# Mutating a minibinder against an SMI1/KNR4 family protein

Target, an SMI1/KNR4 family protein from Bacillota: MSKVIEIIKNLNNLISLKPATMDEVEDVEIDLALPLAEDYKEYLLTFGAIIADDVELTGVAKSKNRNVVQVTKREWAVNDQIGHKLYVIENVGIDGIIIWQDGSGTVYESRPNHSATKIAESLADYLESKRQ

Starting minibinder, 94 residues: HRLTPEEREQRRFDRVLLRRNRPRMPRLRLRLPELEAELAAAQGAGDAARAAAVEREILVVETHLEAYRQAAALFERPEALLSEDDLDDDDDDQ

Here is the predicted structure of the unmutated complex.
């Protein structure tokens, strides 16, 4: 069991969806025309999408607000300073803050009308940073 | 029509999201008049760069508000669509 999966399992009040299939993960990569990081793919294959006390991750979901493809394309459209090698892993819901990841696993944060800045090395590191 | 287990999980997930989003929608709605005032101030000062930045932020806020409105609309269903299958677990011991 990987570090990211262990961290997610221990989040407070965790709710998850059905694990994504590998075909669904590949469809996300095709639809976005970019690679997903290995830890994000593992997360999708284990949980589908999650909500917990301090985090609401995108994933494979029917809801437009949780579906990683639809959220990513929506945020690309409203911020032209974001390279299209980044996909959205979380809309924080405060101050327009969006959390992104690239295919290498690096995590970034953006604010409206700004480029993305690195905030973590991985999804696991990002999730650890949200714990108090 | 009965919900599949997957559909039931999706509805539960979306209901939790709706509750978490309730306080965010009013905050976003209040943000718009603040941004409109900032836009007017930037325009009055002839600060074109600031005005353009504020206009882009308004677009982000409006886009996020619309996304929340669309998500909330999923739970304002006509009662006929929910009567037969969505409520089959009425005997949950209440």
């Amino acid at each position: 069991m990987s570090k990211v999966i262990e961290i997610i399992k221990n989040l407070n009040n965790l709710i998850s969806l059905k694990p994504a299939t590998m075909d669904e993960v590949e469809d996300v990569e095709i639809d976005l025309a970019l690679p997903l990081a290995e830890d994000y793919k593992e997360y999708l294959l284990t949980f589908g999408a999650i909500i917990a006390d301090d985090v609401e991750l995108t994933g494979v979901a029917k809801s437009k607000n949780r579906n990683v493809v639809q959220v990513t394309k929506r945020e690309w459209a409203v911020n032209d300073q974001i390279g299209h090698k980044l996909y959205v892993i979380e809309n924080v819901g405060i101050d327009g803050i969006i959390i992104w990841q690239d295919g290498s696993g690096t995590v970034y944060e953006s604010r409206p009308n700004h480029s993305a800045t690195k905030i973590a090395e991985s999804l696991a590191d990002y999730l650890e940073s949200k714990r108090q | 029509h009965r919900l599949t287990p997957e559909e039931r999980e999706q509805r539960r997930f979306d209901r939790v999201l709706l509750r978490r989003n309730r306080p965010r929608m009013p905050r976003l709605r209040l943000r718009l008049p603040e941004l409109e005032a900032e836009l007017a101030a930037a325009q009055g000062a002839g600060d074109a760069a600031r005005a353009a930045a504020v206009e882009r932020e308004i677009l982000v806020v409006e886009t996020h508000l619309e996304a929340y409105r669309q998500a909330a609309a999923l739970f304002e269903r006509p009662e006929a669509l929910l009567s037969e299958d969505d409520l089959d677990d009425d005997d949950d011991d209440q």

The site lay mostly in the target's loops. Binder helix 1 crossed a hydrophobic patch formed by target I15, L17 and A49–I51, then passed the acidic target E56 on its way to the loop around target G93. Binder helix 2 rested against R74, E75 and V78 in a target helix and reached target loop residues N65, P112 and N113.

The structures and binding effects described here all came from computation, so they are plausible estimates rather than measurements. Each design was made from the working design, the best found up to that point, and compared with it.

## A67→L + Q70→Y

In binder helix 2, the backbone of A67 hydrogen-bonded to target N65, while Q70 only grazed target K64. Enlarging both was predicted to diminish binding, and the starting design was retained. The variant could not be placed reliably on the target, which left the cause open.

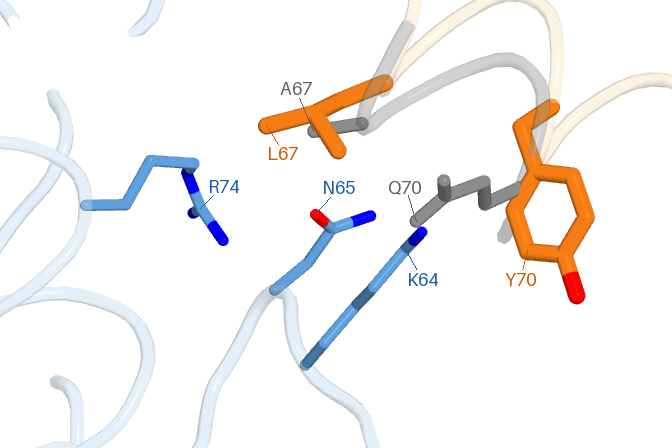
A67→L + Q70→Y beside target K64, N65 and R74, with old side chains in gray, new ones in orange and target residues in blue. Here and below, any dashes link polar atoms that lie close in one sampled model; a bond that most other predictions lack is treated as absent in the text.

## P78→E

Binder P78, late in helix 2, had no consistent contact with the target. With glutamate there, the design came out far ahead in the prediction and became the working design. E78 made no lasting contact either. Proline lacks the amide hydrogen used in helical hydrogen bonding, so removing it may have steadied the binder's own fold.

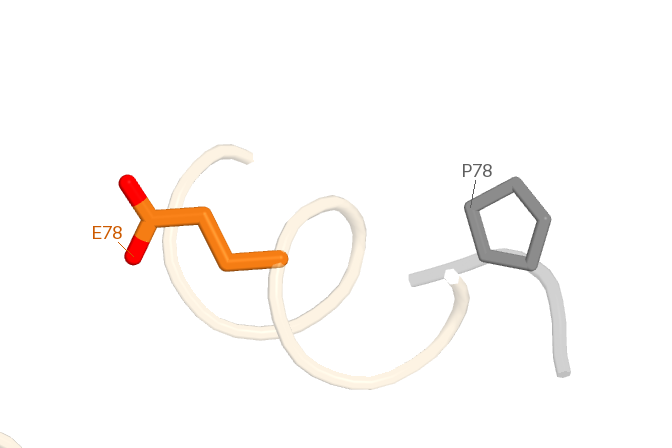
P78→E, with the old binder laid onto the new pose and no target residue near enough to draw.

## L59→Y

Binder L59, in helix 2, rested against target V78. Tyrosine was strongly disfavored by the calculation and was dropped. No dependable binding mode emerged, but a larger ring with a polar tip may suit this small aliphatic contact poorly.

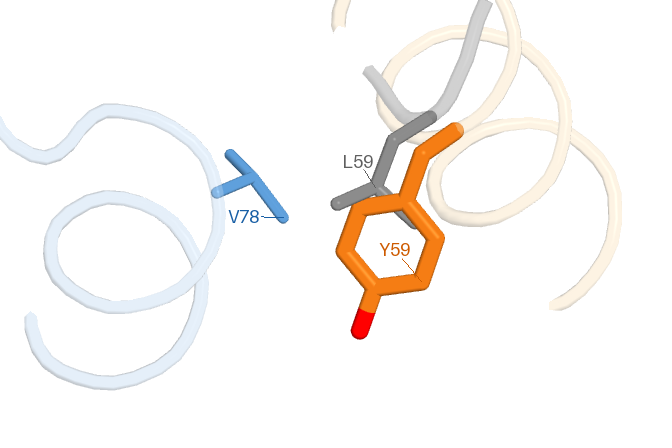
L59→Y next to target V78.

## R20→V

From helix 1, binder R20 lay against target I51, formed a salt bridge with target E56 and hydrogen-bonded to the backbone of target A52. The valine variant was predicted to bind much more weakly, so arginine stayed. The new complex was uncertain, although a short, uncharged side chain could supply neither polar interaction, which probably explains the loss.

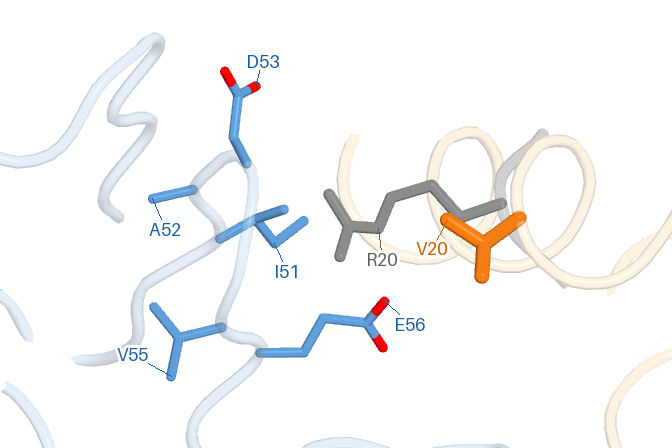
R20→V laid onto the earlier design's pose, near target I51, A52, D53 and E56.

## R56→M + E57→Y

These helix 2 neighbors met the same target loop, binder R56 at target N113 and binder E57 at target P112. The double mutant fell far behind in the prediction and was discarded. Its position on the target was unresolved. Less polar side chains may fit this edge badly, but neither mutation could be blamed individually.

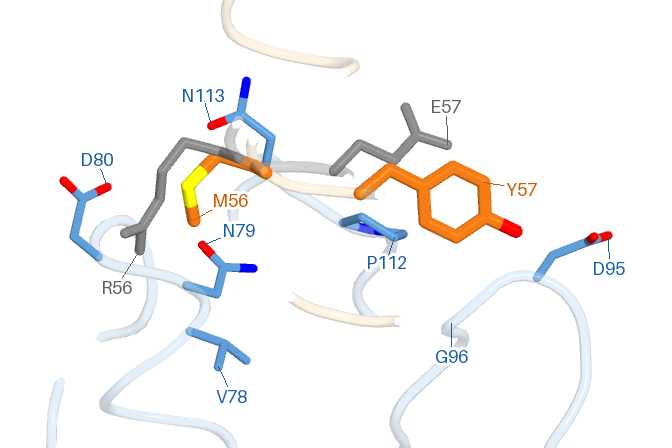
R56→M + E57→Y among target residues including V78, D95, P112 and N113.

## E6→W + R20→V

Binder E6, early in helix 1, only brushed target K18, whereas binder R20 engaged target I51, A52 and E56. Together the mutations were predicted to diminish binding sharply, and neither was kept. No reliable pose resulted. Since R20→V alone had caused a large drop, all that could be said of tryptophan was that it did not rescue it.

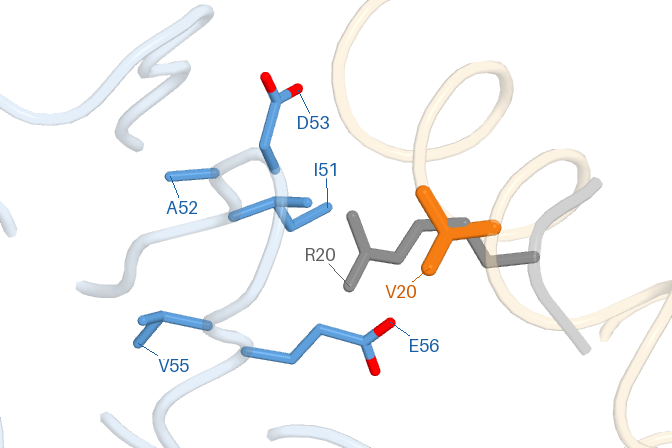
R20→V with target I51, A52, D53, V55 and E56.

## R56→N + H64→S

On helix 2, binder R56 touched target N113, and binder H64 lay against target E75 and hydrogen-bonded to it. With both shortened, the design was expected to be a much weaker binder and was set aside. Its contacts could not be assigned with confidence. The smaller side chains, though polar, may have fallen short of their partners.

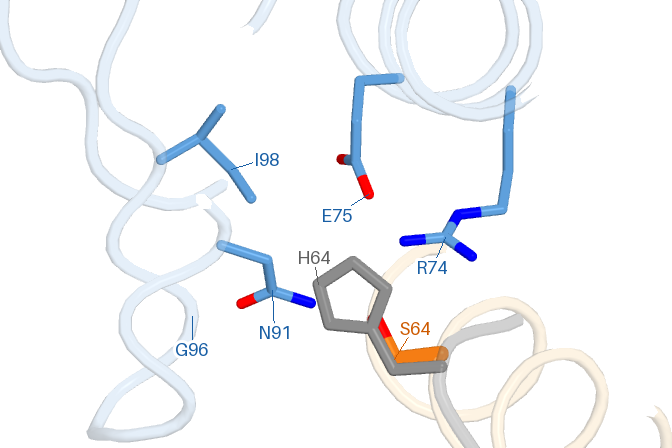
H64→S laid onto the earlier design's pose, near target R74, E75, G96 and I98.

## F13→Y + V16→M

Binder F13 sat at the heart of the helix 1 interface, touching target I15, S16, L17, A49, I50, I51 and R66. One turn along, binder V16 met target I15 and I51. The calculation disfavored this pair, and the working design stood.

Y13 kept those neighbors except target S16, M16 kept valine's partners, and binder R24 gained a hydrogen bond to the backbone of target V92. Such similar contacts did not explain the decline, though placing a hydroxyl in a largely hydrophobic patch could carry a cost.

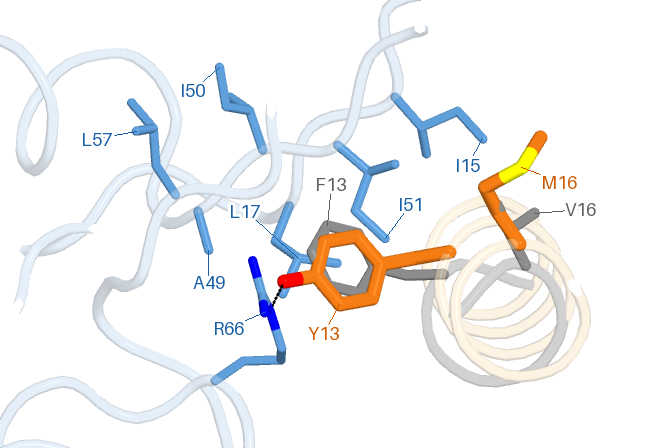
F13→Y + V16→M against target residues including I15, L17, I51 and R66.

## R20→L

Leucine replaced binder R20, the helix 1 partner of target I51, A52 and E56. Predicted binding diminished greatly, and the mutation was rejected. The variant found no well-defined place on the target. Leucine reaches farther than valine yet also fared poorly, suggesting that hydrophobic bulk could not stand in for arginine's polar tip.

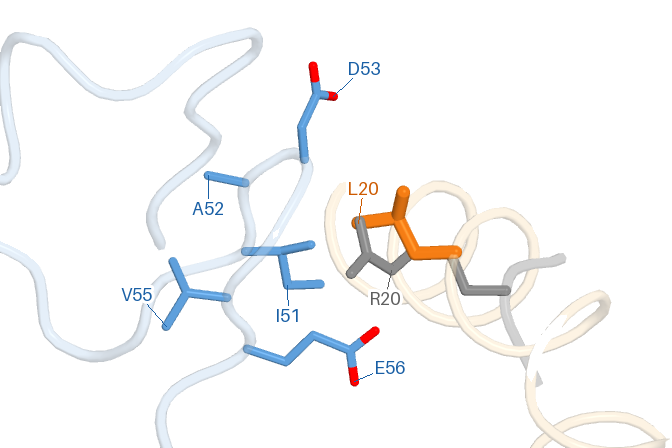
R20→L beside target I51, A52, D53 and E56.

## R20→K + A71→V

Binder R20 bonded to both target E56 and the backbone of target A52, while binder A71, in helix 2, scarcely reached target N65. This design came out far behind in the prediction and was not carried forward. It gave no trustworthy pose. Lysine preserves the charge but lacks arginine's reach and its broad array of hydrogen-bond donors, so charge alone may be insufficient. The valine, however, could also have been responsible.

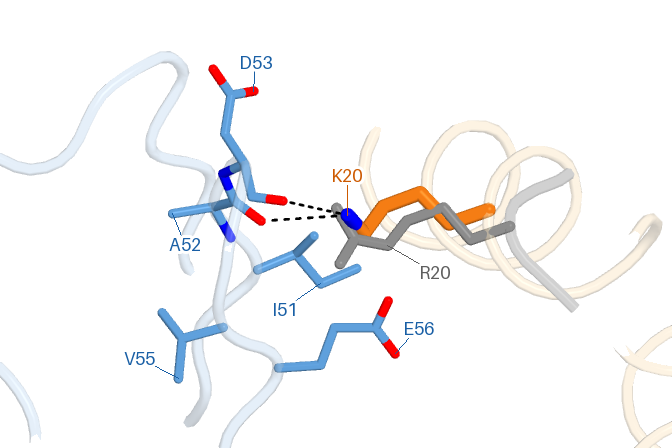
R20→K near target I51, A52, D53 and E56.

## E9→Q + E84→P

Binder E9, in helix 1, made only glancing contact with target L17, and binder E84, in helix 3, had no regular target partner. These mutations were predicted to boost binding, and both entered the working design.

Q9 hydrogen-bonded to the backbone of target S16, while P84 formed no stable contact. Binder F13 lost touch with target S16, as did binder E57 with target P112. Glutamine's amide can donate a hydrogen bond where glutamate's carboxylate cannot, a plausible source of the gain, although its effect was not separated from the proline's.

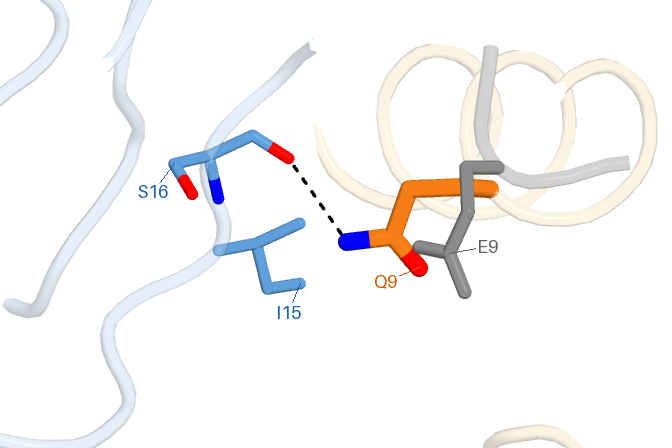
E9→Q alongside target I15 and S16.

## F13→Y + V16→A

Binder F13 still occupied the hydrophobic patch, with binder V16 beside it on target I15 and I51. The variant was predicted to bind more weakly and was dropped.

Y13 retained phenylalanine's partners, but A16 hardly reached the target isoleucines. Binder R20 and R24 gained hydrogen bonds to the backbones of target D53 and V92, respectively, yet R24 also approached the like-charged target R66. Thinner packing, repulsion or the hydroxyl could each have contributed.

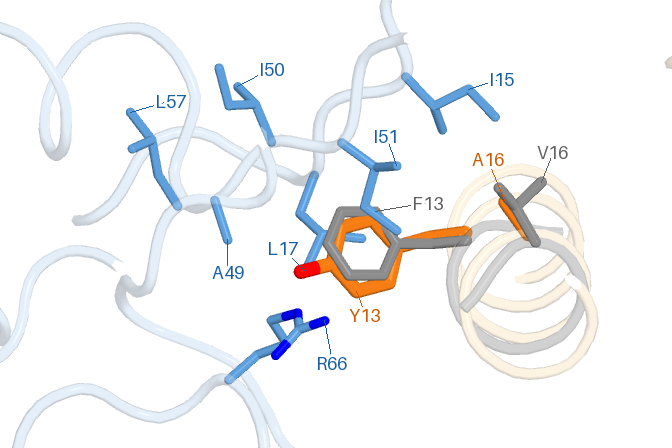
F13→Y + V16→A with target residues including I15, L17, I51 and R66.

## A53→L + A71→V

Both binder alanines sat on helix 2 at the fringe of the interface, A53 just reaching target N113 and A71 just reaching target N65. Enlarging them was heavily disfavored by the calculation, so both remained alanine.

L53 lay against target N113 and hydrogen-bonded to it through its own backbone. V71 only skimmed target S63 and N65, and binder A67 lost its backbone hydrogen bond to N65. The added bulk may have shifted helix 2, gaining contact at one end at the expense of the other.

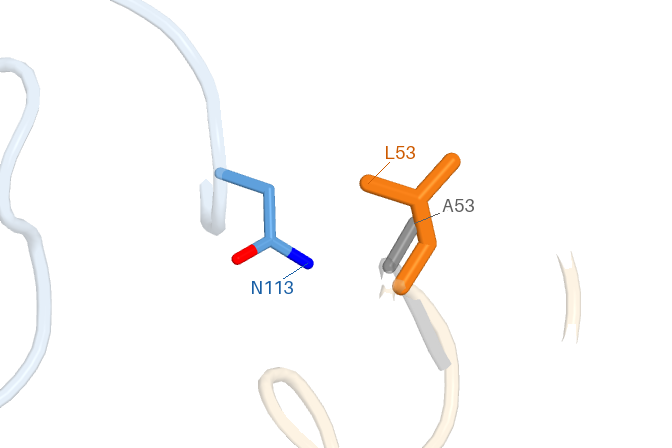
A53→L next to target N113.

## L28→N + L30→A

Neither of these leucines in binder helix 1 had a persistent target contact. The resulting design was predicted to bind much more tightly and took over as the working design.

N28 hydrogen-bonded to the backbones of target G93 and D95, while A30 had no steady partner. Nearby, binder R24 gained a hydrogen bond to the backbone of target V92, and binder R24 and R27 both settled against target I94. A small amide suits exposed loop backbone and may have drawn this stretch into the interface, though L30→A could have shared in the effect.

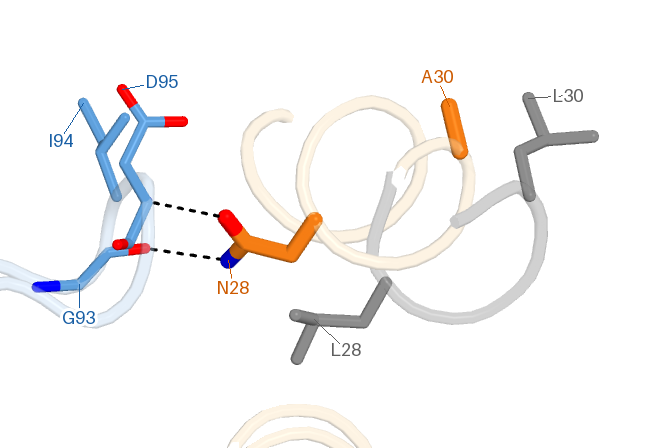
L28→N + L30→A with target G93, I94 and D95.

## A67→L

Binder A67, whose backbone linked helix 2 to target N65, was this time mutated alone. Leucine came out behind in the prediction and was not adopted. It leaned on target R74, but the N65 hydrogen bond vanished, along with the contact between binder H64 and target G96. A small residue probably lets the helix sit closer, which also fits the earlier A67→L + Q70→Y result.

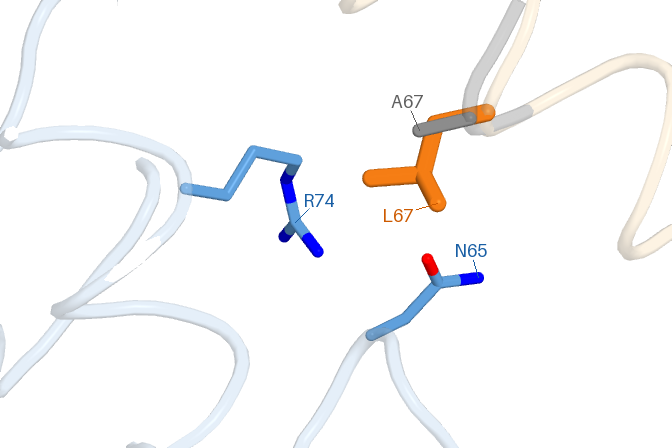
A67→L with target N65 and R74.

## V16→Y + L59→W

Binder V16 in helix 1 touched target I15, and binder L59 in helix 2 touched target V78. With aromatic residues at both positions, the design was expected to be a far weaker binder and was discarded.

Y16 nevertheless reached target I15, I51 and A52 and hydrogen-bonded to target D53, while W59 covered target A77 and V78. Binder R20 and N21 gained contacts too, although binder R12 came off target I15. The richer contacts did not account for the outcome. The large rings may have strained the overall fit.

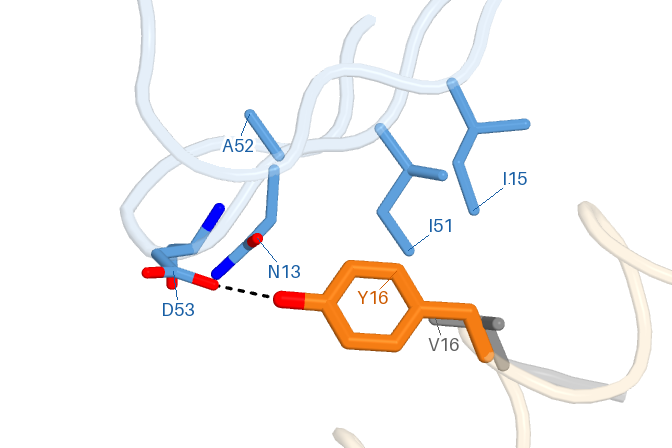
V16→Y among target N13, I15, I51, A52 and D53.

## R20→I + E57→L

Binder R20 now lay against target D53 while keeping its bonds to target A52 and E56. In helix 2, binder E57 again touched target P112. The pair was predicted to diminish binding severely, leaving the working design unchanged.

I20 merely touched target E56, and L57 met target P112 and N113. Binder N28 lost its hydrogen bond to target D95, and binder H64 parted from target G96. Given the single mutations at position 20, the missing arginine interactions were the likeliest cause.

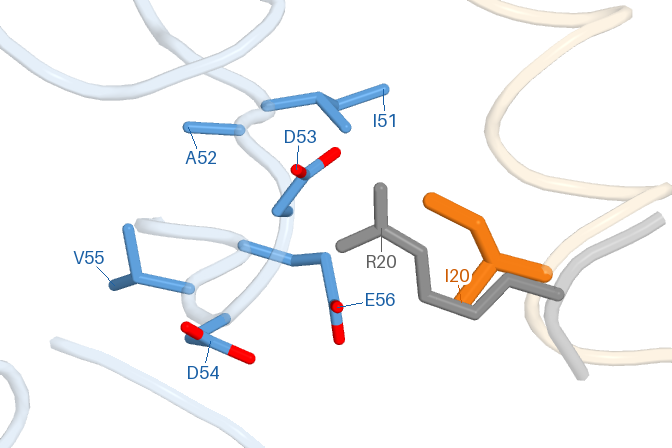
R20→I beside the target stretch from I51 to E56.

## R27→V

Binder R27, in helix 1, rested on target I94 and formed a salt bridge with target D95. Valine left predicted binding essentially unchanged, and arginine was retained. V27 kept the I94 contact without the salt bridge, suggesting that this ion pair added little, perhaps because water competed for it.

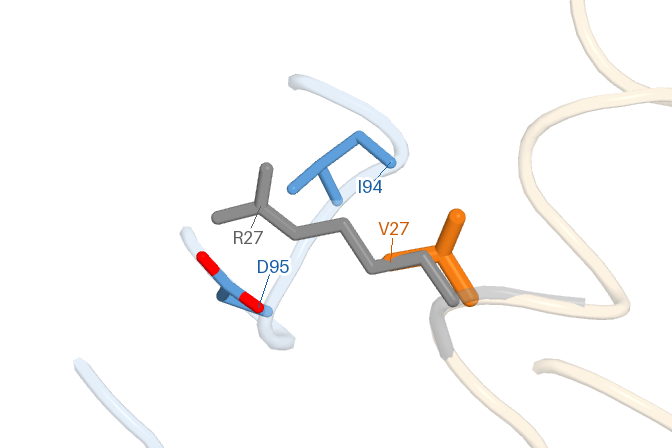
R27→V near target I94 and D95.

## F13→L + N28→L

In helix 1, binder F13 contacted target I15, L17, A49, I50, I51 and R66, and binder N28 bonded to the backbones of target G93 and D95. Leucine at both positions was disfavored by the calculation and was not kept.

L13 no longer reached target A49 or I50, and L28 had no lasting contact. Binder R24 and R27 left target I94, and binder V16 left target I15, although binder Q9 now touched it. Poorer filling of the patch and release of the loop could both have mattered.

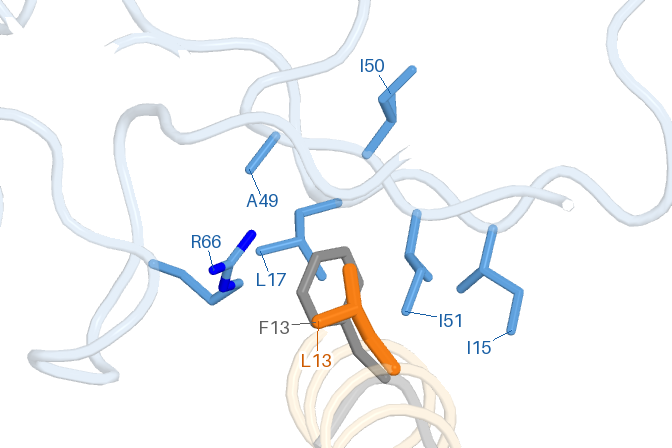
F13→L against target I15, L17, A49, I50, I51 and R66.

## The final design

The best design carried E9→Q + L28→N + L30→A + P78→E + E84→P. It was predicted to bind far more tightly than the starting design, with a confidently modelled interface.

Final sequence: HRLTPEERQQRRFDRVLLRRNRPRMPRNRARLPELEAELAAAQGAGDAARAAAVEREILVVETHLEAYRQAAALFEREEALLSPDDLDDDDDDQ

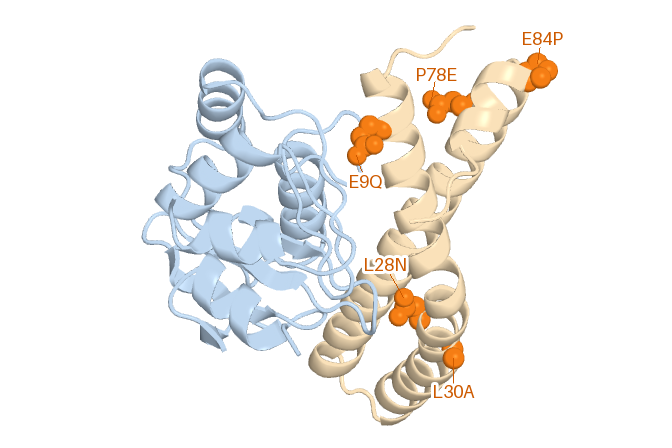
The final complex, with the target in pale blue, the binder in pale orange and side chains that differ from the start as orange spheres.

## What the predictions favor against this target

On helix 1, the predictions favored a hydrophobic anchor next to a polar one. Binder F13 filled the patch around target I15, L17 and I51, supported by binder V16 and L17. Designs with tyrosine or leucine at position 13 fell behind, though always with a second mutation. Binder R20 had the firmest evidence: it joined target E56 to the backbone of target A52, and every design that replaced it was strongly disfavored.

Around these anchors, the favored designs offered amides to the target's loop backbone, binder Q9 to target S16 and binder N28 to target G93 and D95, each introduced with a companion mutation. Binder R24 linked target E56 with the V92–I94 loop, while binder position 27 tolerated losing its charge. Away from the interface, glutamate was much preferred to proline at binder position 78.

On helix 2, the predictions favored the existing fit: binder L59, V60 and T63 around target V78, binder H64 on target E75, polar binder R56 and E57 by target N113 and P112, and a small binder A67 at target N65. They argued against replacing R20 and for caution with added bulk at binder positions 16, 53, 59, 67 and 71, even where a larger side chain made new contacts.